# Editing a nanobody against a YCII-related domain

Our target was a YCII-related domain-containing protein from Myxococcota. The site combined nonpolar side chains from strands and helices with a few polar neighbours, notably glutamines and a glutamate.

Target sequence: MMHIFECHLVAGSDPSTLLSEEALRETQAQVMTPDEARAVGFGKFSEPKDGGEVRLVAVAMRDAQWIHRVMERSPIVTSYKVHEVG

Starting nanobody: QVQLQESGGGLVQAGGSLRLSCTTSGRTSSIHNVSWFRQAPGEEREFVGAINWNGGFTYYADSVKGRFTISRDNAKNTFYLQMNSLKTEDTAVYYCAATRGTTLTRAEGYDYWGQGTQVTVSS

In silico complex, binder last:
């Protein structure tokens, strides 16, 4: 089972800072732009608000708690929600 | 640093199946994704699908979902693209590619490419 985190980011923020290199390596998270997510058949997410960006973060269920903590503590995440796929 | 070699292309009738292989070698320890792209004459390279190197999750373009499957051998140096229910529009040169970044579907984000293998689907 895969969890997809729909992350809404502060306008003007740098999305490359959403996950550290350590988090990417340890969780094997796949960070997708909206275009990439749609290209692989995931189109269920809210449109960006107030000039912000959206990123979709796919991880295994076993890594979801780590990603929850990252998003809750992130200075660039304004809100997020989780979709279960698979 | 990383070498990729495709094989298994050929001529097949519509409705048929074909399995492509991508053998990897070199310094693969930092690879994040291995992907398949295809390019028909006069067109840009099109994303087909990807597999995370370590996580094993697969991603597919809508045009191939349900028909194509990406897998990896037990020795972990060969990736396969199993293509079923082939259509004439699947005719293309198929490339495998690898990236150390998190790019999924954008060809320009892939650092290493094979030479390609031709797949021709006749009606």
């Amino acid at each position: 089972m895969m969890h997809i985190f729909e992350c809404h980011l502060v306008a003007g923020s740098d999305p490359s800072t959403l996950l550290s290199e350590e988090a990417l390596r340890e969780t094997q998270a796949q960070v997708m732009t909206p275009d990439e997510a749609r290209a692989v058949g995931f189109g269920k997410f809210s449109e960006p608000k107030d000039g912000g960006e959206v990123r979709l973060v796919a991880v295994a269920m076993r890594d979801a708690q780590w990603i929850h903590r990252v998003m809750e503590r992130s200075p660039i995440v304004t809100s997020y929600k989780v979709h279960e796929v698979g | 640093q990383v070498q990729l070699q495709e094989s298994g292309g050929g001529l097949v009738q519509a409705g048929g199946s074909l399995r492509l292989s991508c053998t990897t070698s070199g310094r693969t320890s930092s690879i994040h994704n291995v992907s398949w792209f295809r390019q028909a004459p006069g067109e840009e390279r099109e994303f087909v699908g990807a597999i995370n190197w370590n996580g094993g999750f697969t991603y597919y373009a809508d045009s191939v979902k349900g028909r194509f499957t990406i897998s990896r051998d037990n020795a972990k140096n060969t990736f396969y693209l199993q293509m079923n229910s082939l259509k004439t529009e699947d005719t293309a040169v198929y490339y495998c590619a690898a990236t150390r970044g998190t790019t999924l579907t954008r060809a320009e984000g892939y650092d290493y490419w094979g030479q390609g293998t031709q797949v021709t689907v006749s009606s």

Every structure and binding effect here was computed, and none was measured. Numbering runs sequentially along each chain, not by an antibody scheme.

At the outset, the binder's CDR1 lay against target Q28, A29 and Q30. In CDR2, F57 and Y59 met around target M2, while CDR3 laid L104 across target Q30, M32 and V40.

## Round 1: R100K+T105V

As a result of R100K+T105V, both in CDR3, the design gained predicted affinity. Valine kept threonine's packing and backbone hydrogen bond with target E36 and also reached A39, plausibly because a methyl suited that alanine better than a hydroxyl. Position 100 had no lasting contact either way, but neither edit was isolated. Both were carried forward.

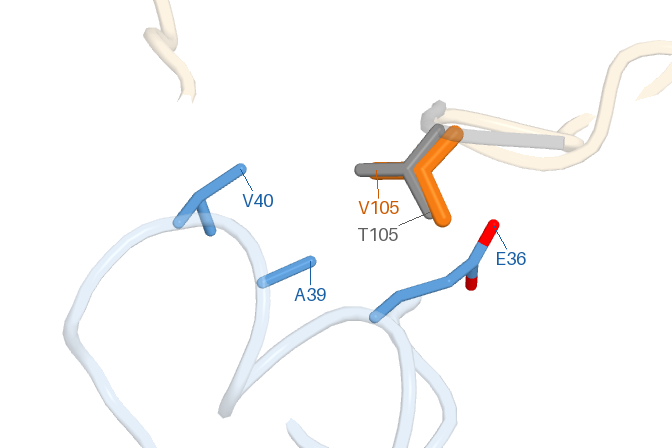
T105V beside target E36, A39 and V40, with the old side chain gray, the new one orange and the target's residues blue. Each close-up shows one of several predicted models, with close polar atoms joined by dashes; the text follows the consensus of the predictions, so the two can differ.

## Round 2: G56A+F57G+Y59T+T102P

Against the best design so far, G56A+F57G+Y59T+T102P lost heavily on predicted affinity. It could not be placed reliably on the target. Removing both CDR2 rings probably uncovered the nonpolar patch around target M2, and proline may have disturbed the backbone hydrogen bond from binder 102 to target Q30.

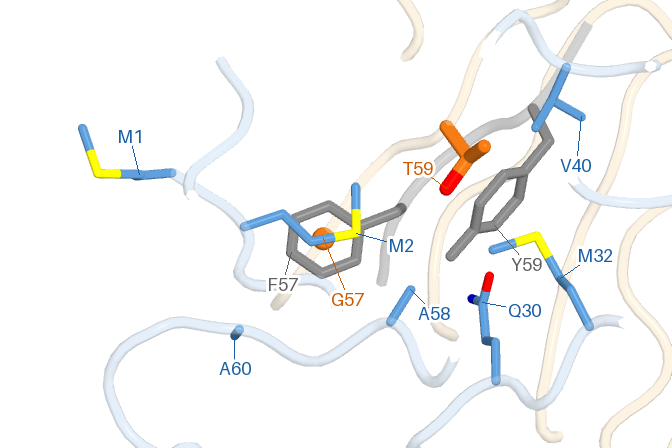
Y59T+F57G near target M2, Q30, V40 and A60.

## Round 3: H32M+L104M

According to the prediction, H32M+L104M bound far worse than the best design so far. No dependable complex emerged. Binder H32 had hydrogen-bonded to the backbone of target A29, a job methionine's side chain is poorly equipped for, though replacing L104 may also have mattered.

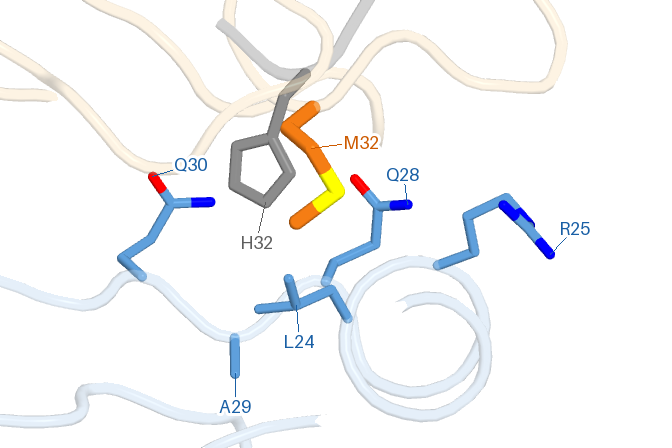
H32M beside target L24, Q28, A29 and Q30.

## Round 4: H32W+L104N

Now, when it came to H32W+L104N, modelled binding got much worse. The binder's placement was uncertain, but asparagine was presumably too polar for leucine's seat on target M32 and V40, and tryptophan may have crowded CDR1.

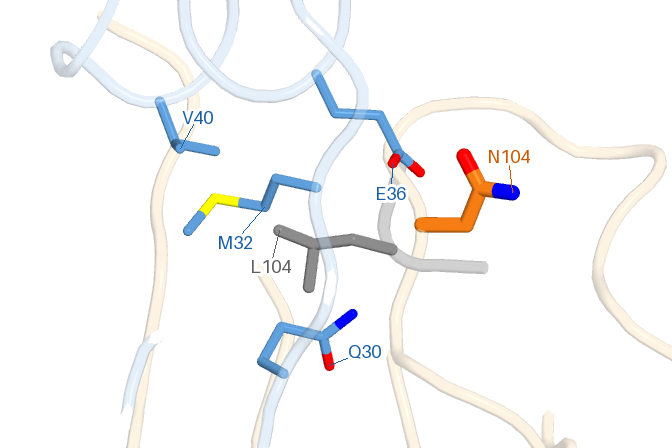
L104N, laid onto the earlier design's pose, with target Q30, M32, E36 and V40.

## Round 5: N33S+N54I+Y59F+L104V

With N33S+N54I+Y59F+L104V, computed binding deteriorated sharply. Binder positions 33 and 54 let go of target Q30 and Q28, and the nanobody moved: F59 now lay on target E72 and R73, and V104 on target T78 and Y80. Even conservative-looking edits, in this company, apparently failed to hold the original site.

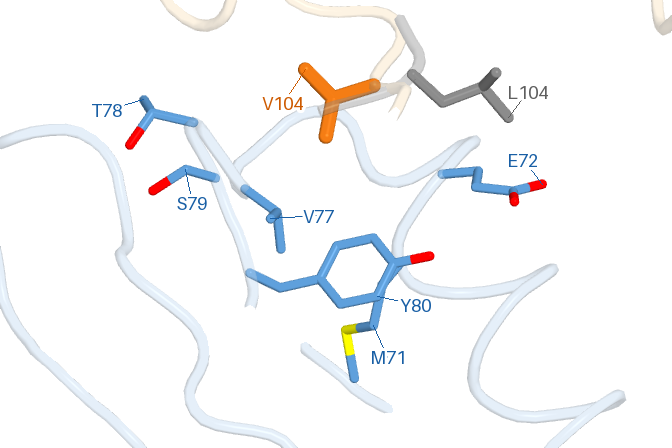
L104V, with the old binder laid onto the new pose, near target E72, T78 and Y80.

## Round 6: T102S+L104I

T102S+L104I cost a great deal of predicted affinity. With no trustworthy structure, we can only infer why. Serine lacked a methyl that may have supported packing on target L24, and isoleucine moved the branch point of a side chain resting on target M32 and V40.

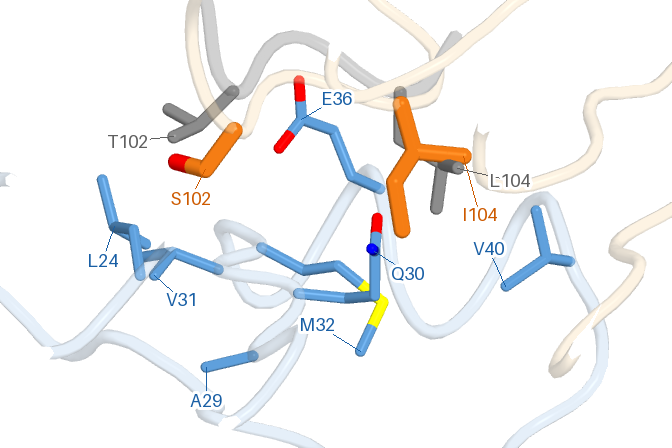
L104I+T102S with target L24, Q30, M32 and V40.

## Round 7: N52T+R106S

Against the best design so far, still that of round 1, N52T+R106S lost badly on expected affinity. Binder N52 had hydrogen-bonded to target Q30, whereas threonine only grazed Q28. Binder F57 and Y59 also slipped off target M1 and F42. Position 106 brushed target E36 before and after, so the visible losses lay mainly in CDR2, although either edit could have been responsible.

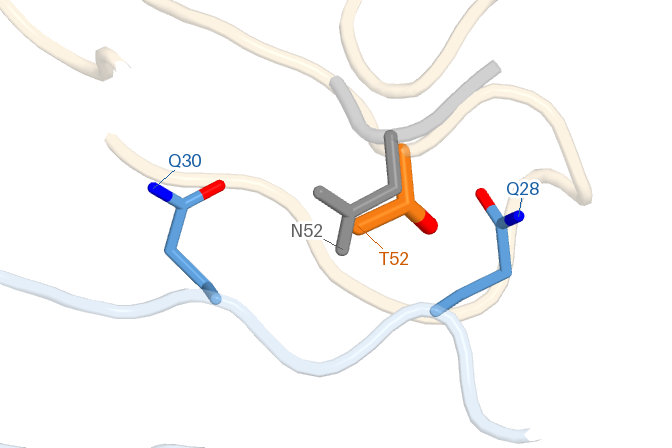
N52T beside target Q28 and Q30.

## Round 8: N52T+F57L+T103G+V105T

The prediction had N52T+F57L+T103G+V105T binding far worse than the best design so far. T52 rested on target Q28, and L57 kept target M2, V59 and A60 but not M1. In CDR3, positions 104 and 105 lost their backbone hydrogen bonds to target E36, perhaps because glycine loosened the loop.

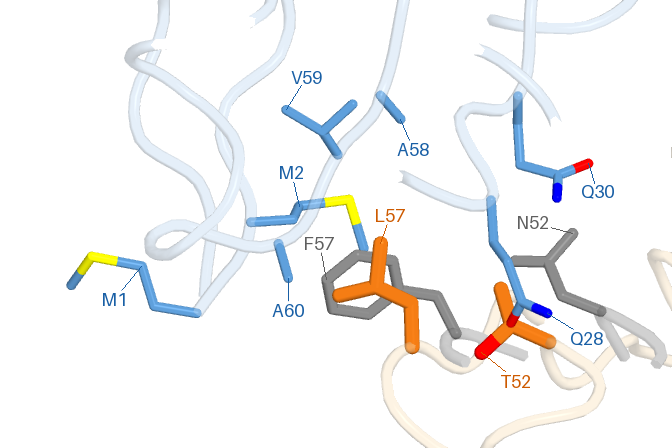
F57L+N52T with target M2, Q28, Q30 and A60.

## Round 9: N52Y+N54T+F57H+V105R

As for N52Y+N54T+F57H+V105R, predicted binding got much weaker. No convincing arrangement was found. The edits removed asparagines facing target Q28 and Q30, made position 57 more polar beside target M2, and put a long, charged chain where valine had met target A39. Any of these could have hurt.

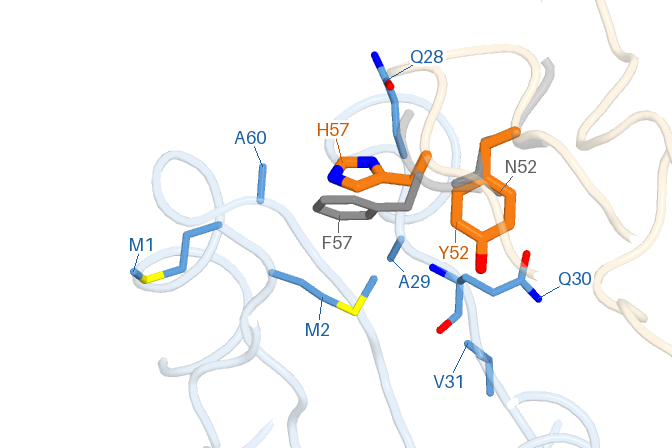
F57H+N52Y, laid onto the earlier design's pose, near target M2, Q28, Q30 and A60.

## Round 10: F57W+L104K

With F57W+L104K, modelled binding fell far below the best design so far. The geometry was unresolved. Lysine might seem a partner for target E36, but it replaced a leucine lying on target M32 and V40, where burying a charge would likely be costly. Tryptophan may also have been too bulky.

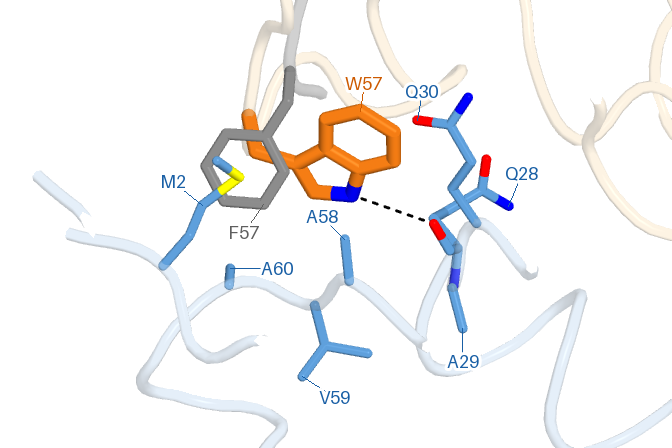
F57W near target M2, A58, V59 and A60.

## Round 11: S30D+N52T+K100R+T103S

As a result of S30D+N52T+K100R+T103S, much predicted affinity was lost. The variant had no reliable placement. Among the replaced residues, only N52 had made a firm contact, its hydrogen bond to target Q30, so the contacts offered a partial explanation at best.

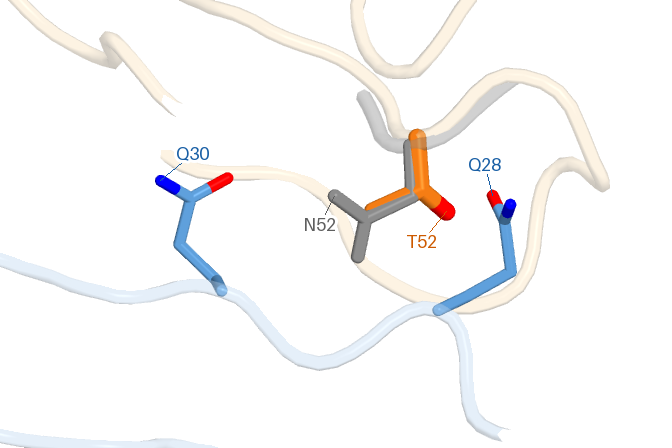
N52T with target Q28 and Q30.

## Round 12: H32Q+Y59F+L104F+R106N

H32Q+Y59F+L104F+R106N lost to the best design so far by a wide margin in computed affinity. Its contacts were too uncertain to read. A rigid ring may have fitted poorly over target M32 and V40, while binder Y59 lost its hydroxyl and binder H32's bond to target A29 was put at risk.

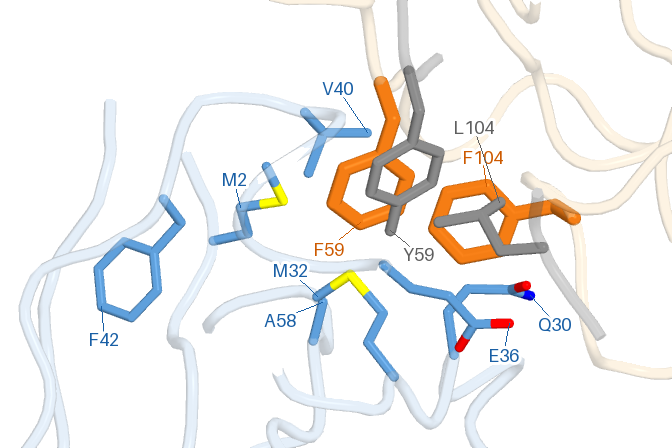
Y59F+L104F with target M2, Q30, M32 and V40.

## Round 13: N33Q+G56S+T103H+R106H

According to the prediction, N33Q+G56S+T103H+R106H bound much more weakly than the best design so far. Binder H106 gained packing on target E36, but binder Q33 merely skimmed target Q30, where asparagine had made a hydrogen bond. The extra methylene may have misaligned the amide.

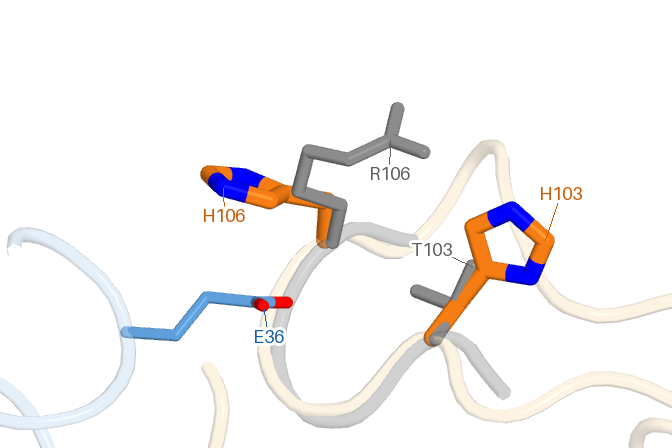
T103H+R106H beside target E36.

## Round 14: G56F+F57V+Y59W+L104I

When it came to G56F+F57V+Y59W+L104I, expected binding got far worse. No credible complex formed in the model. The new side chains were all hydrophobic, suggesting that the surface spanning target M2, M32 and V40 needed the right shapes as well as greasiness.

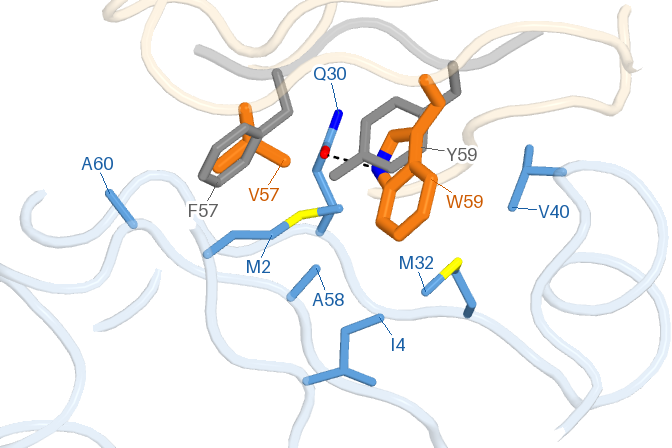
Y59W+F57V near target M2, M32, V40 and A58.

## Round 15: N52T+F57L+T58M+T103S

With N52T+F57L+T58M+T103S, predicted binding improved over the best design so far. Position 52 traded its hydrogen bond to target Q30 for packing on Q28, and binder W53 and N54 gained backbone hydrogen bonds to Q28. L57 left target M1 and reached A58, while binder M58 only brushed target M2. These gains apparently outweighed losses such as L104's backbone bond to target E36.

Recall that N52T+F57L also appeared in round 8. That variant differed at binder positions 58, 103 and 105, so the surrounding residues mattered, though we cannot say which. All four edits were carried forward.

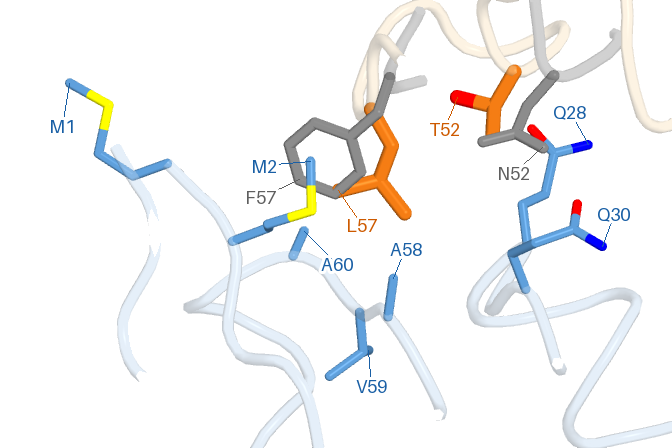
F57L+N52T beside target M2, Q28, Q30 and A58.

## Round 16: T102N+L104R

T102N+L104R brought a large loss of predicted affinity. R104 gave up leucine's packing on target Q30, M32 and V40 and scarcely reached E36. N102 left target L24 and Q30 for V31, and binder H32 lost its bond to target A29. Polar replacements in CDR3 seemed to unsettle the wider interface.

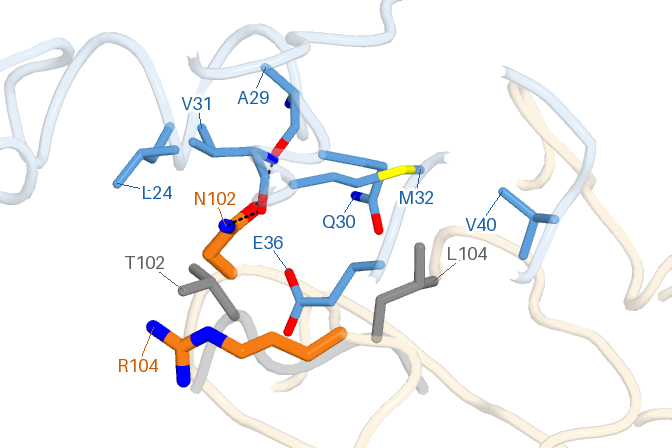
L104R+T102N with target L24, Q30, V31, M32 and E36.

## The final design: N52T+F57L+T58M+R100K+T103S+T105V

The overall best came from round 15 and included the edits of round 1. It was predicted to bind far better than the start, with moderate confidence in its interface.

Final sequence: QVQLQESGGGLVQAGGSLRLSCTTSGRTSSIHNVSWFRQAPGEEREFVGAITWNGGLMYYADSVKGRFTISRDNAKNTFYLQMNSLKTEDTAVYYCAATKGTSLVRAEGYDYWGQGTQVTVSS

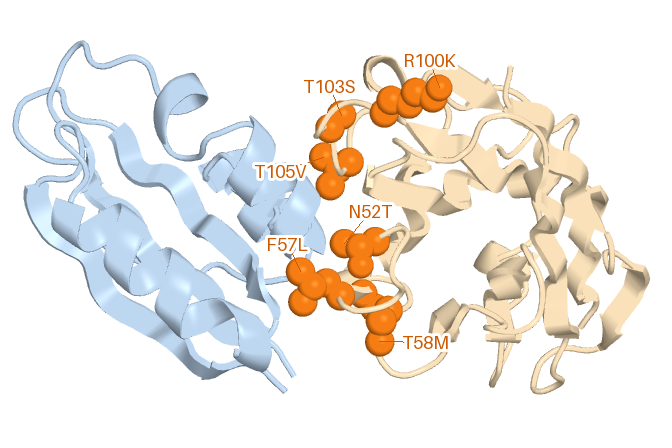
The final complex, with the target pale blue, the binder pale orange and side chains that differ from the start as orange spheres.

So what did this target want? The predictions favored well-fitted nonpolar packing: binder L57 on target M2, A58, V59 and A60, Y59 across target M2 and V40, L104 on target M32 and V40, and V105 beside target A39. Framework F47 and K65 also held target V40.

They favored compact polar partners around the glutamines: binder H32 bonding to target A29, N33 and T102 to target Q30, and the stretch from T52 to N54 engaging target Q28.

They disfavored every variant that replaced binder H32, N33, Y59, T102 or L104, although those edits always had company. Charge or extra bulk over the nonpolar patch looked worth avoiding, as did surrendering a hydrogen bond to target Q30 without gaining others nearby.